Designing a minibinder against a short-chain dehydrogenase

Target, a short-chain dehydrogenase: MPQEDKAILITGCSSGIGHACAQGLARRGYQVIASARGEADVARLREEGLTAVRLDVDDPASIAEAVAATLELTGGRLWGLFNNAGYGQPGAVEDLTREALRAQLETNLLGAHDLTCRLIPVMRRQGGGRIVQNSSLLGLIGLHYRGAYVASKFALEGLTDTLRLELHGSGIQVSLIEPGPITSRFRDNAYAMWRHHVDARHSRHRQAYEAMESRLLRDGPVQPFTLPPEAVLKRLIHALESPRPRPRYSVTLPTHLVGAARRLLPTRGLDWLTRRISRGGAG

Starting binder: QSPTERFFDEHPDPKDAFKAARKLYKKARKEYKDAGGGDKKVRRRYLRALMIHSFAYLYWFFDQNADDV

Predicted structure:
Amino acid sequence: MPQEDKAILITGCSSGIGHACAQGLARRGYQVIASARGEADVARLREEGLTAVRLDVDDPASIAEAVAATLELTGGRLWGLFNNAGYGQPGAVEDLTREALRAQLETNLLGAHDLTCRLIPVMRRQGGGRIVQNSSLLGLIGLHYRGAYVASKFALEGLTDTLRLELHGSGIQVSLIEPGPITSRFRDNAYAMWRHHVDARHSRHRQAYEAMESRLLRDGPVQPFTLPPEAVLKRLIHALESPRPRPRYSVTLPTHLVGAARRLLPTRGLDWLTRRISRGGAG
Amino acid sequence: QSPTERFFDEHPDPKDAFKAARKLYKKARKEYKDAGGGDKKVRRRYLRALMIHSFAYLYWFFDQNADDV
Repeated sequence: MPQEDKAILITGCSSGIGHACAQGLARRGYQVIASARGEADVARLREEGLTAVRLDVDDPASIAEAVAATLELTGGRLWGLFNNAGYGQPGAVEDLTREALRAQLETNLLGAHDLTCRLIPVMRRQGGGRIVQNSSLLGLIGLHYRGAYVASKFALEGLTDTLRLELHGSGIQVSLIEPGPITSRFRDNAYAMWRHHVDARHSRHRQAYEAMESRLLRDGPVQPFTLPPEAVLKRLIHALESPRPRPRYSVTLPTHLVGAARRLLPTRGLDWLTRRISRGGAG
Repeated sequence: QSPTERFFDEHPDPKDAFKAARKLYKKARKEYKDAGGGDKKVRRRYLRALMIHSFAYLYWFFDQNADDV
């Protein structure tokens, strides 16, 4: 079956997982519509030979424009949507302002939801399609000083599970990909968001924040646990191509172990484990 | 205090904990296989060692990657 007739929209293609998936799917013969929030990144994607549109998931008008542009480019069809755009807001839960938490949910949950709802009618008219959400290991457990990101990914997991049930029989298949650590700019973005939103000076957590700051500024990937973005691409390909895509794809051994712990341990046991593995974030 | 809690109290460094847990697991797995599956006490030690090994792996993993997940 020729891949050239299948169009895929990917959010968050400026770097990391989204970039690798856009390039990999294009090489595989898909009509890839890459997207990024900033015009400079869109221009760079186009210079690399990709079809690219501007799409800021925080802005409903940008979403509407990107959907219109995508459908114009694809002749009104879309086989796949990969909701990958996102970021992680560091900070103790008690230090997260309402605004910081809202911003986290806007990008990681509401933007993906808005875009998805606009494209479901397109996929229904085709008699099928594939919706893939990039989630996280932190969609499965909590972790010290990651509460905003955890909340956004848990919400995405729950909303996606419900959507998959509601779309049963429609021809639209819905999947979650749950990666562990992947080589990316994630720490850089996290550091910037922490500096912007968290008042570390007045926090009882300031000593833990000093250790966290040091870790976020550390260069280079951490071995042996980090995988390249192609590990996500492999699962995305299966979700797009299999006649029976999986509802959930865990990526890396730690993600599988965390999922097992979540299912098998009572809450107090999981709390004990989580406190030990995070050492309260003190480093 | 459970044996699992004691293990992690005795091995506060994540990499050391993983190495110790892997040794414990390999020994318990061999004893379990040598016993042929019929000894409940040996099986319980094996399952505990597997759990400690899995938790120690996560301990080391998150020590290295908590900010990247």

All structures and effects on binding here are computational predictions, not measurements.

1. How do E5Y, W60E and N65W affect recognition of the target? Result: Predicted recognition suffers greatly, so the starting design remains the reference, the best so far and the basis for the next mutant. Originally, binder Glu5 in helix 1 touches target Trp272, while binder Trp60 in helix 3 and Asn65 in the tail both meet target Phe225. The mutant cannot be placed reliably; charge and extra bulk may suit that aromatic patch poorly.

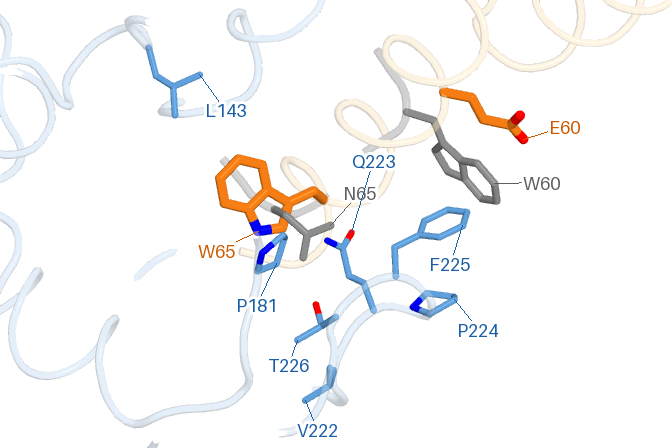
N65W and W60E near target Pro181, Pro224 and Phe225, with old side chains gray, new ones orange and target residues blue. In every panel, a dashed line is a polar contact in that particular model; a bond that most other predictions lack is treated as absent in the text.

2. Does combining F55I, L58V and D68N help or hurt? Result: It is predicted to hurt, and the binding position becomes uncertain. In the reference, binder Phe55 and Leu58 cover a hydrophobic surface including target Leu257, Val258 and Trp272, and binder Asp68 pairs with target Arg187. Smaller side chains and a lost charge could each contribute.

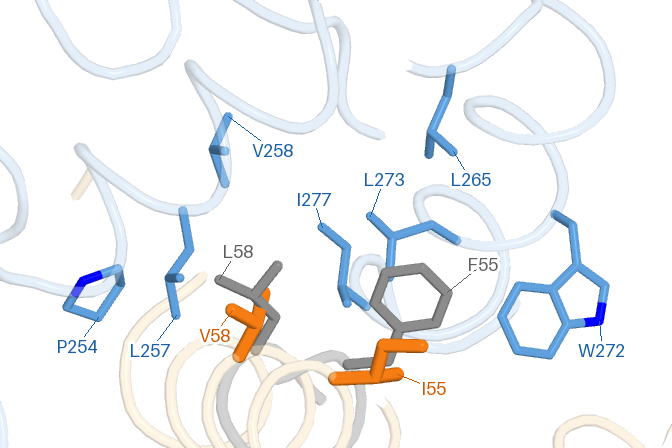
L58V and F55I beside target Leu257, Val258, Trp272 and Leu273.

3. Would F8T with D67E make a stronger or weaker binder? Result: Weaker, by prediction. The reference rests Phe8 against target Trp272 and forms a salt bridge from Asp67 to target Arg215. Glutamate preserves the charge, making the lost ring a plausible cause, but there is no dependable model of the mutant complex to check.

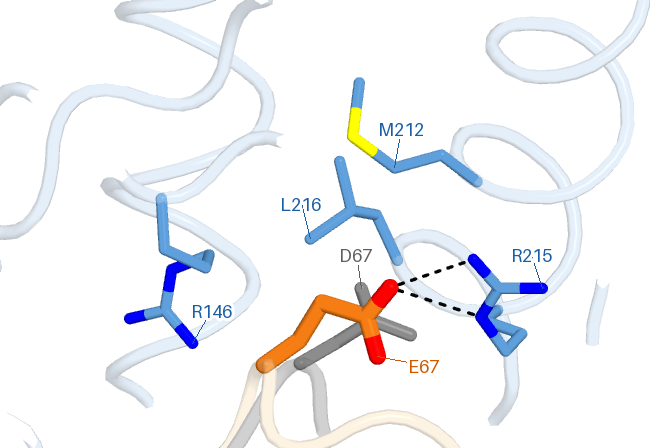
D67E near target Arg215 and Leu216.

4. Is the E5D, F61L mutant better, worse or tied? Result: Computed to be worse, with no trustworthy placement. Shortening binder Glu5 may reduce its reach toward target Trp272. Leucine may also fit poorly where binder Phe61 sits, among target Leu137, Pro181, Phe225 and Pro254.

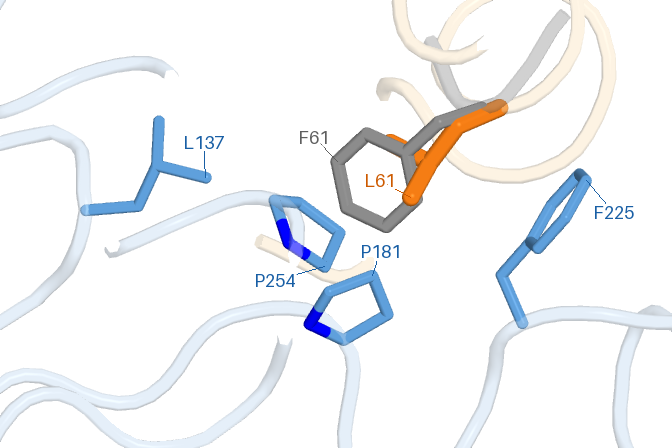
F61L among target Leu137, Pro181, Phe225 and Pro254.

5. How does Y57F with Y59E fare against the reference? Result: About equally in the prediction, so neither mutation is kept. Binder Phe57 retains the tyrosine's contacts with target Phe225, Leu253, Pro254 and Leu257, suggesting the hydroxyl is dispensable. Binder Glu59 leaves target Ile277 and forms a salt bridge with target Arg276, but binder Asp9 loses its own bridge to that arginine, so the effects may cancel.

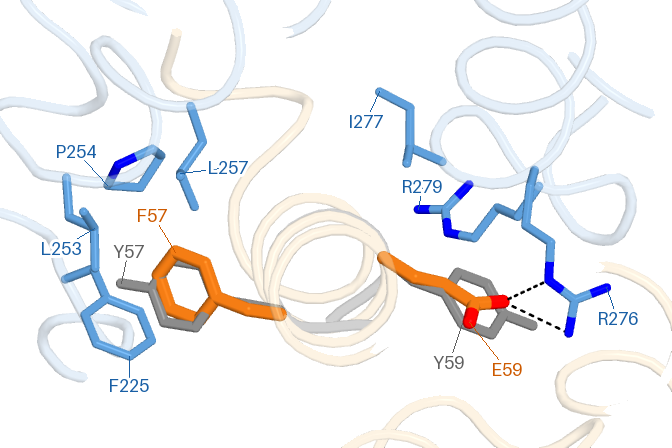
Y57F and Y59E with target Phe225, Leu257, Arg276 and Ile277.

6. What do F61M and D67Y do to recognition? Result: Predicted recognition improves, and both mutations enter the reference. Binder Tyr67 gives up the salt bridge to target Arg215 but still lies against it and Leu216, while also reaching target Arg146, Met212 and Gly283. Binder Met61 stays in its pocket, though without touching target Leu137, and binder Phe62 and Asp63 gain backbone hydrogen bonds to target Arg215. The ring's broader coverage may explain the gain, although neither mutation is tested alone.

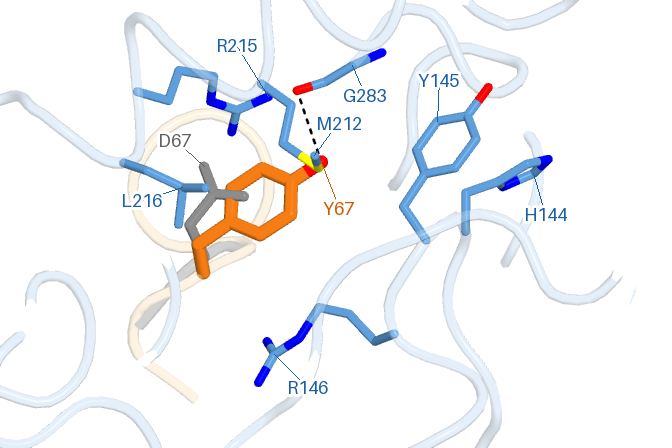
D67Y beside target Arg146, Met212, Arg215 and Leu216.

7. Do Y59I and M61F help or hurt? Result: They hurt predicted binding. Binder Ile59 adds a contact with target Leu273, and the restored Phe61 regains target Leu137, yet binder Phe62 loses its backbone hydrogen bond to target Arg215 and binder Ser54 parts from target Leu257. These mixed changes do not clearly explain the decline.

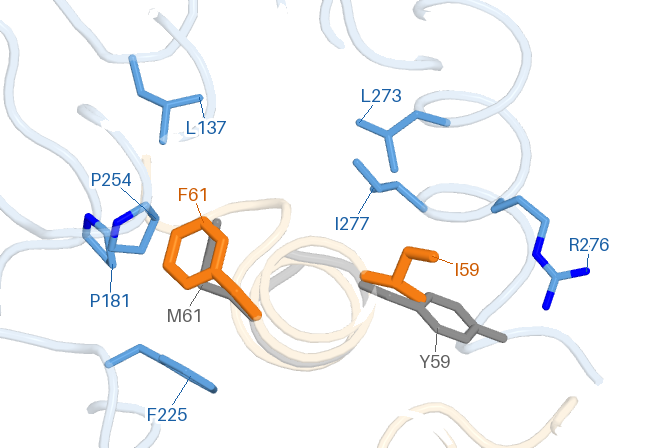
M61F and Y59I with target Leu137, Phe225, Leu273 and Ile277.

8. With F55Y, D63E and A66S, would binding be stronger or weaker? Result: Much weaker, as computed, and no clear binding arrangement emerges. Binder Tyr55 would bring a hydroxyl among target Leu265, Trp272 and Leu273, where burying a polar group may be costly. The other mutations could disturb binder Asp63's salt bridge with target Arg279 or binder Ala66's backbone hydrogen bond to target Arg146.

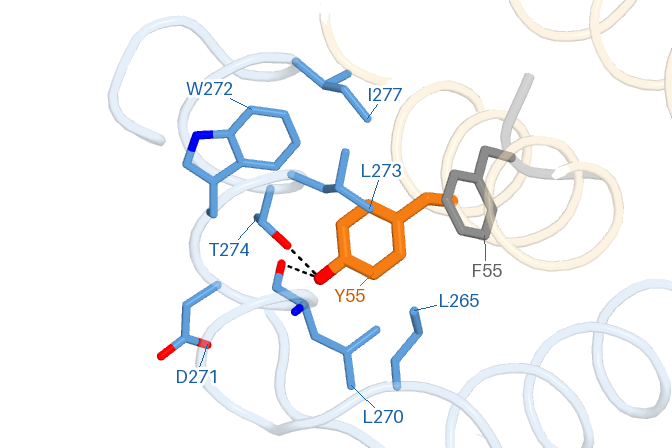
F55Y near target Leu265, Trp272 and Leu273.

9. Does E5K with A66Y count as better, worse or a tie? Result: Better by prediction, and this mutant becomes the reference. Binder Tyr66 keeps the backbone hydrogen bond to target Arg146, nestles against target Leu143, Arg146, Arg215 and Ser278, and hydrogen-bonds to Ser278 and the target's His144 backbone. Binder Asp63 switches its salt bridge from target Arg279 to Arg215. Binder Lys5 touches target Trp272 as glutamate does, so filling the space around alanine is the likelier, though unproven, explanation.

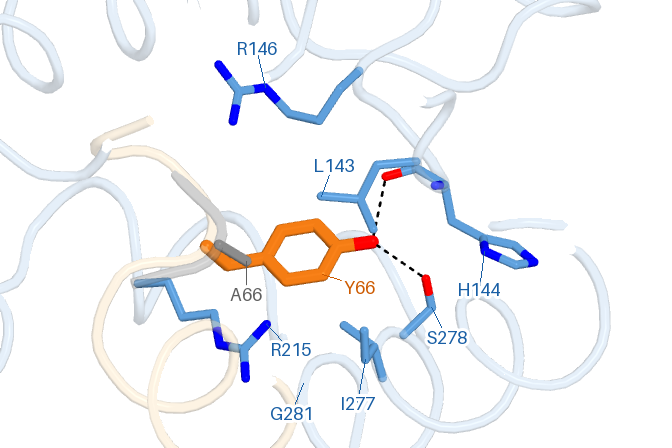
A66Y among target Leu143, His144, Arg146, Arg215 and Ser278.

10. How does recognition respond to Y57Q and F62E? Result: It is predicted to suffer severely, leaving the binder's position unresolved. In the reference, Phe62 sits among target Leu137, Leu143, Val258 and Ile277, a greasy pocket that probably rejects a carboxylate. Binder Gln57 also lacks the ring that covers target Phe225 and Leu253.

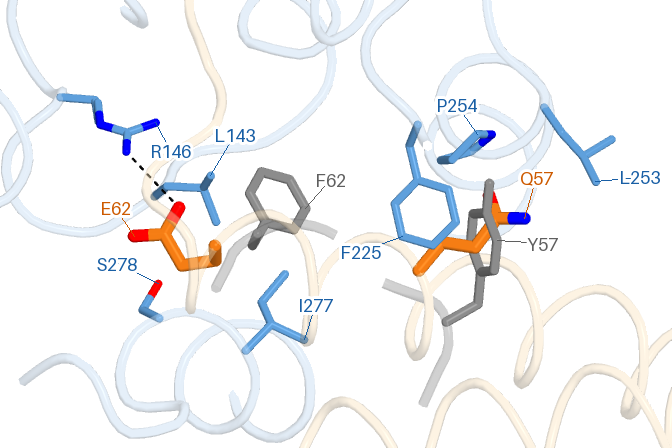
F62E and Y57Q near target Leu143, Phe225, Leu253 and Ile277.

11. How does the K5M, F55K, Y66R mutant compare with the reference? Result: It is expected to fare far worse, and has no convincing docked structure. Binder Lys55 would put charge on the target's hydrophobic Leu265 and Leu273, while binder Arg66 could be repelled by target Arg146 and Arg215. The effect of binder Met5 cannot be separated from these.

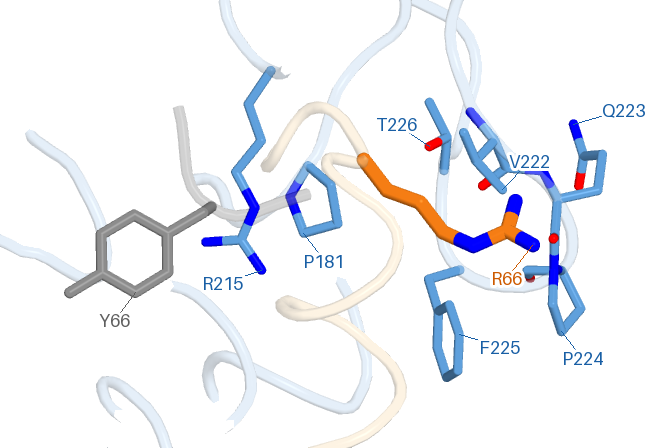
Y66R, with the mutant laid onto the reference pose, near target Arg215, Val222 and Phe225.

12. Does pairing K5R with F55L help or hurt? Result: It hurts modelled binding. Binder Arg5 still meets target Trp272, but binder Leu55 retains only target Leu273, losing Leu265 and Trp272. Binder Thr4 also loses that tryptophan. Hydrophobicity alone seems insufficient at position 55, where the ring's reach probably matters.

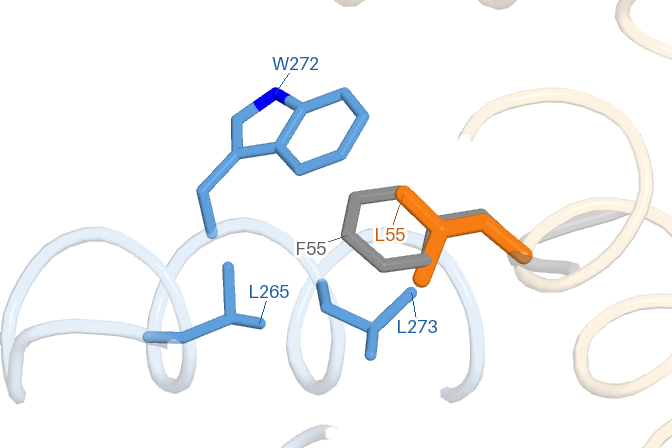
F55L beside target Leu265, Trp272 and Leu273.

13. Would T4V, A17T and Y59V give a stronger or weaker binder? Result: Stronger, by prediction, and all three join the reference. Binder Val4 offers target Trp272 a methyl in place of a hydroxyl, and binder Val59 touches target Ile277 instead of Arg276. Binder residue 17, in helix 2, has no consistent target contact before or after. Better nonpolar matching may outweigh the lost hydrogen bond between binder Tyr66 and target Ser278, but no single mutation can be credited.

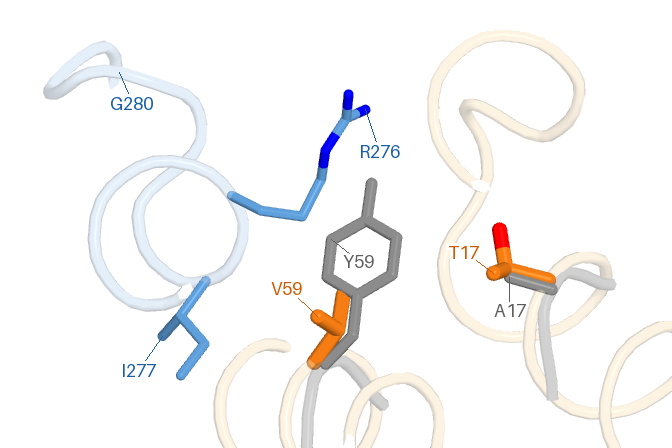
Y59V and A17T, with target Arg276 and Ile277.

14. Is K5L with F8K better, worse or tied? Result: Computed to be far worse, so the reference stands. Both binder positions lose target Trp272. Binder Lys8 only grazes target Arg279 and gives up Phe8's contact and backbone hydrogen bond with target Arg276. Lost aromatic packing and positive charge near arginines plausibly loosen helix 1.

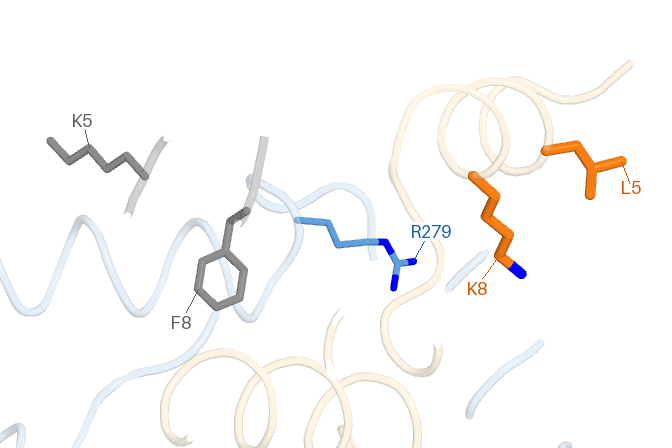
F8K and K5L, with the reference binder laid onto the new pose and target Arg279 shown.

The best design is mutant 13, which carries T4V, E5K, A17T, Y59V, F61M, A66Y and D67Y. It has a confidently modelled interface and is predicted to bind far better than the start.

Final binder: QSPVKRFFDEHPDPKDTFKAARKLYKKARKEYKDAGGGDKKVRRRYLRALMIHSFAYLVWMFDQNYYDV

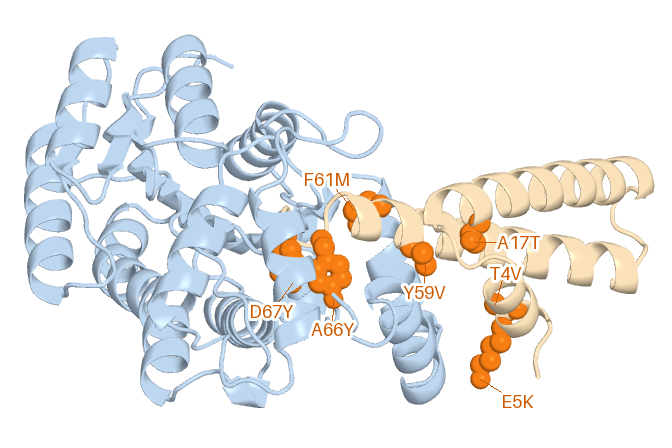
The final complex, with the target pale blue, the binder pale orange and side chains that differ from the start as orange spheres.

What does this target want from a binder? The predictions favor a hydrophobic face on binder helix 3: Phe55, an aromatic ring at 57, Leu58, Val59, Trp60, Met61 and Phe62. In helix 1, they favor Val4 and Phe8 against target Trp272. In the tail, they favor tyrosines at 66 and 67 against target Arg146 and Arg215, with binder Asp63 and Asp68 pairing with target Arg215 and Arg187, respectively. They argue against replacing binder Phe8 or Phe55, placing charge at 55, 60 or 62, or putting positive residues at 8 or 66. Because every mutant combines mutations, each single-position preference remains an inference.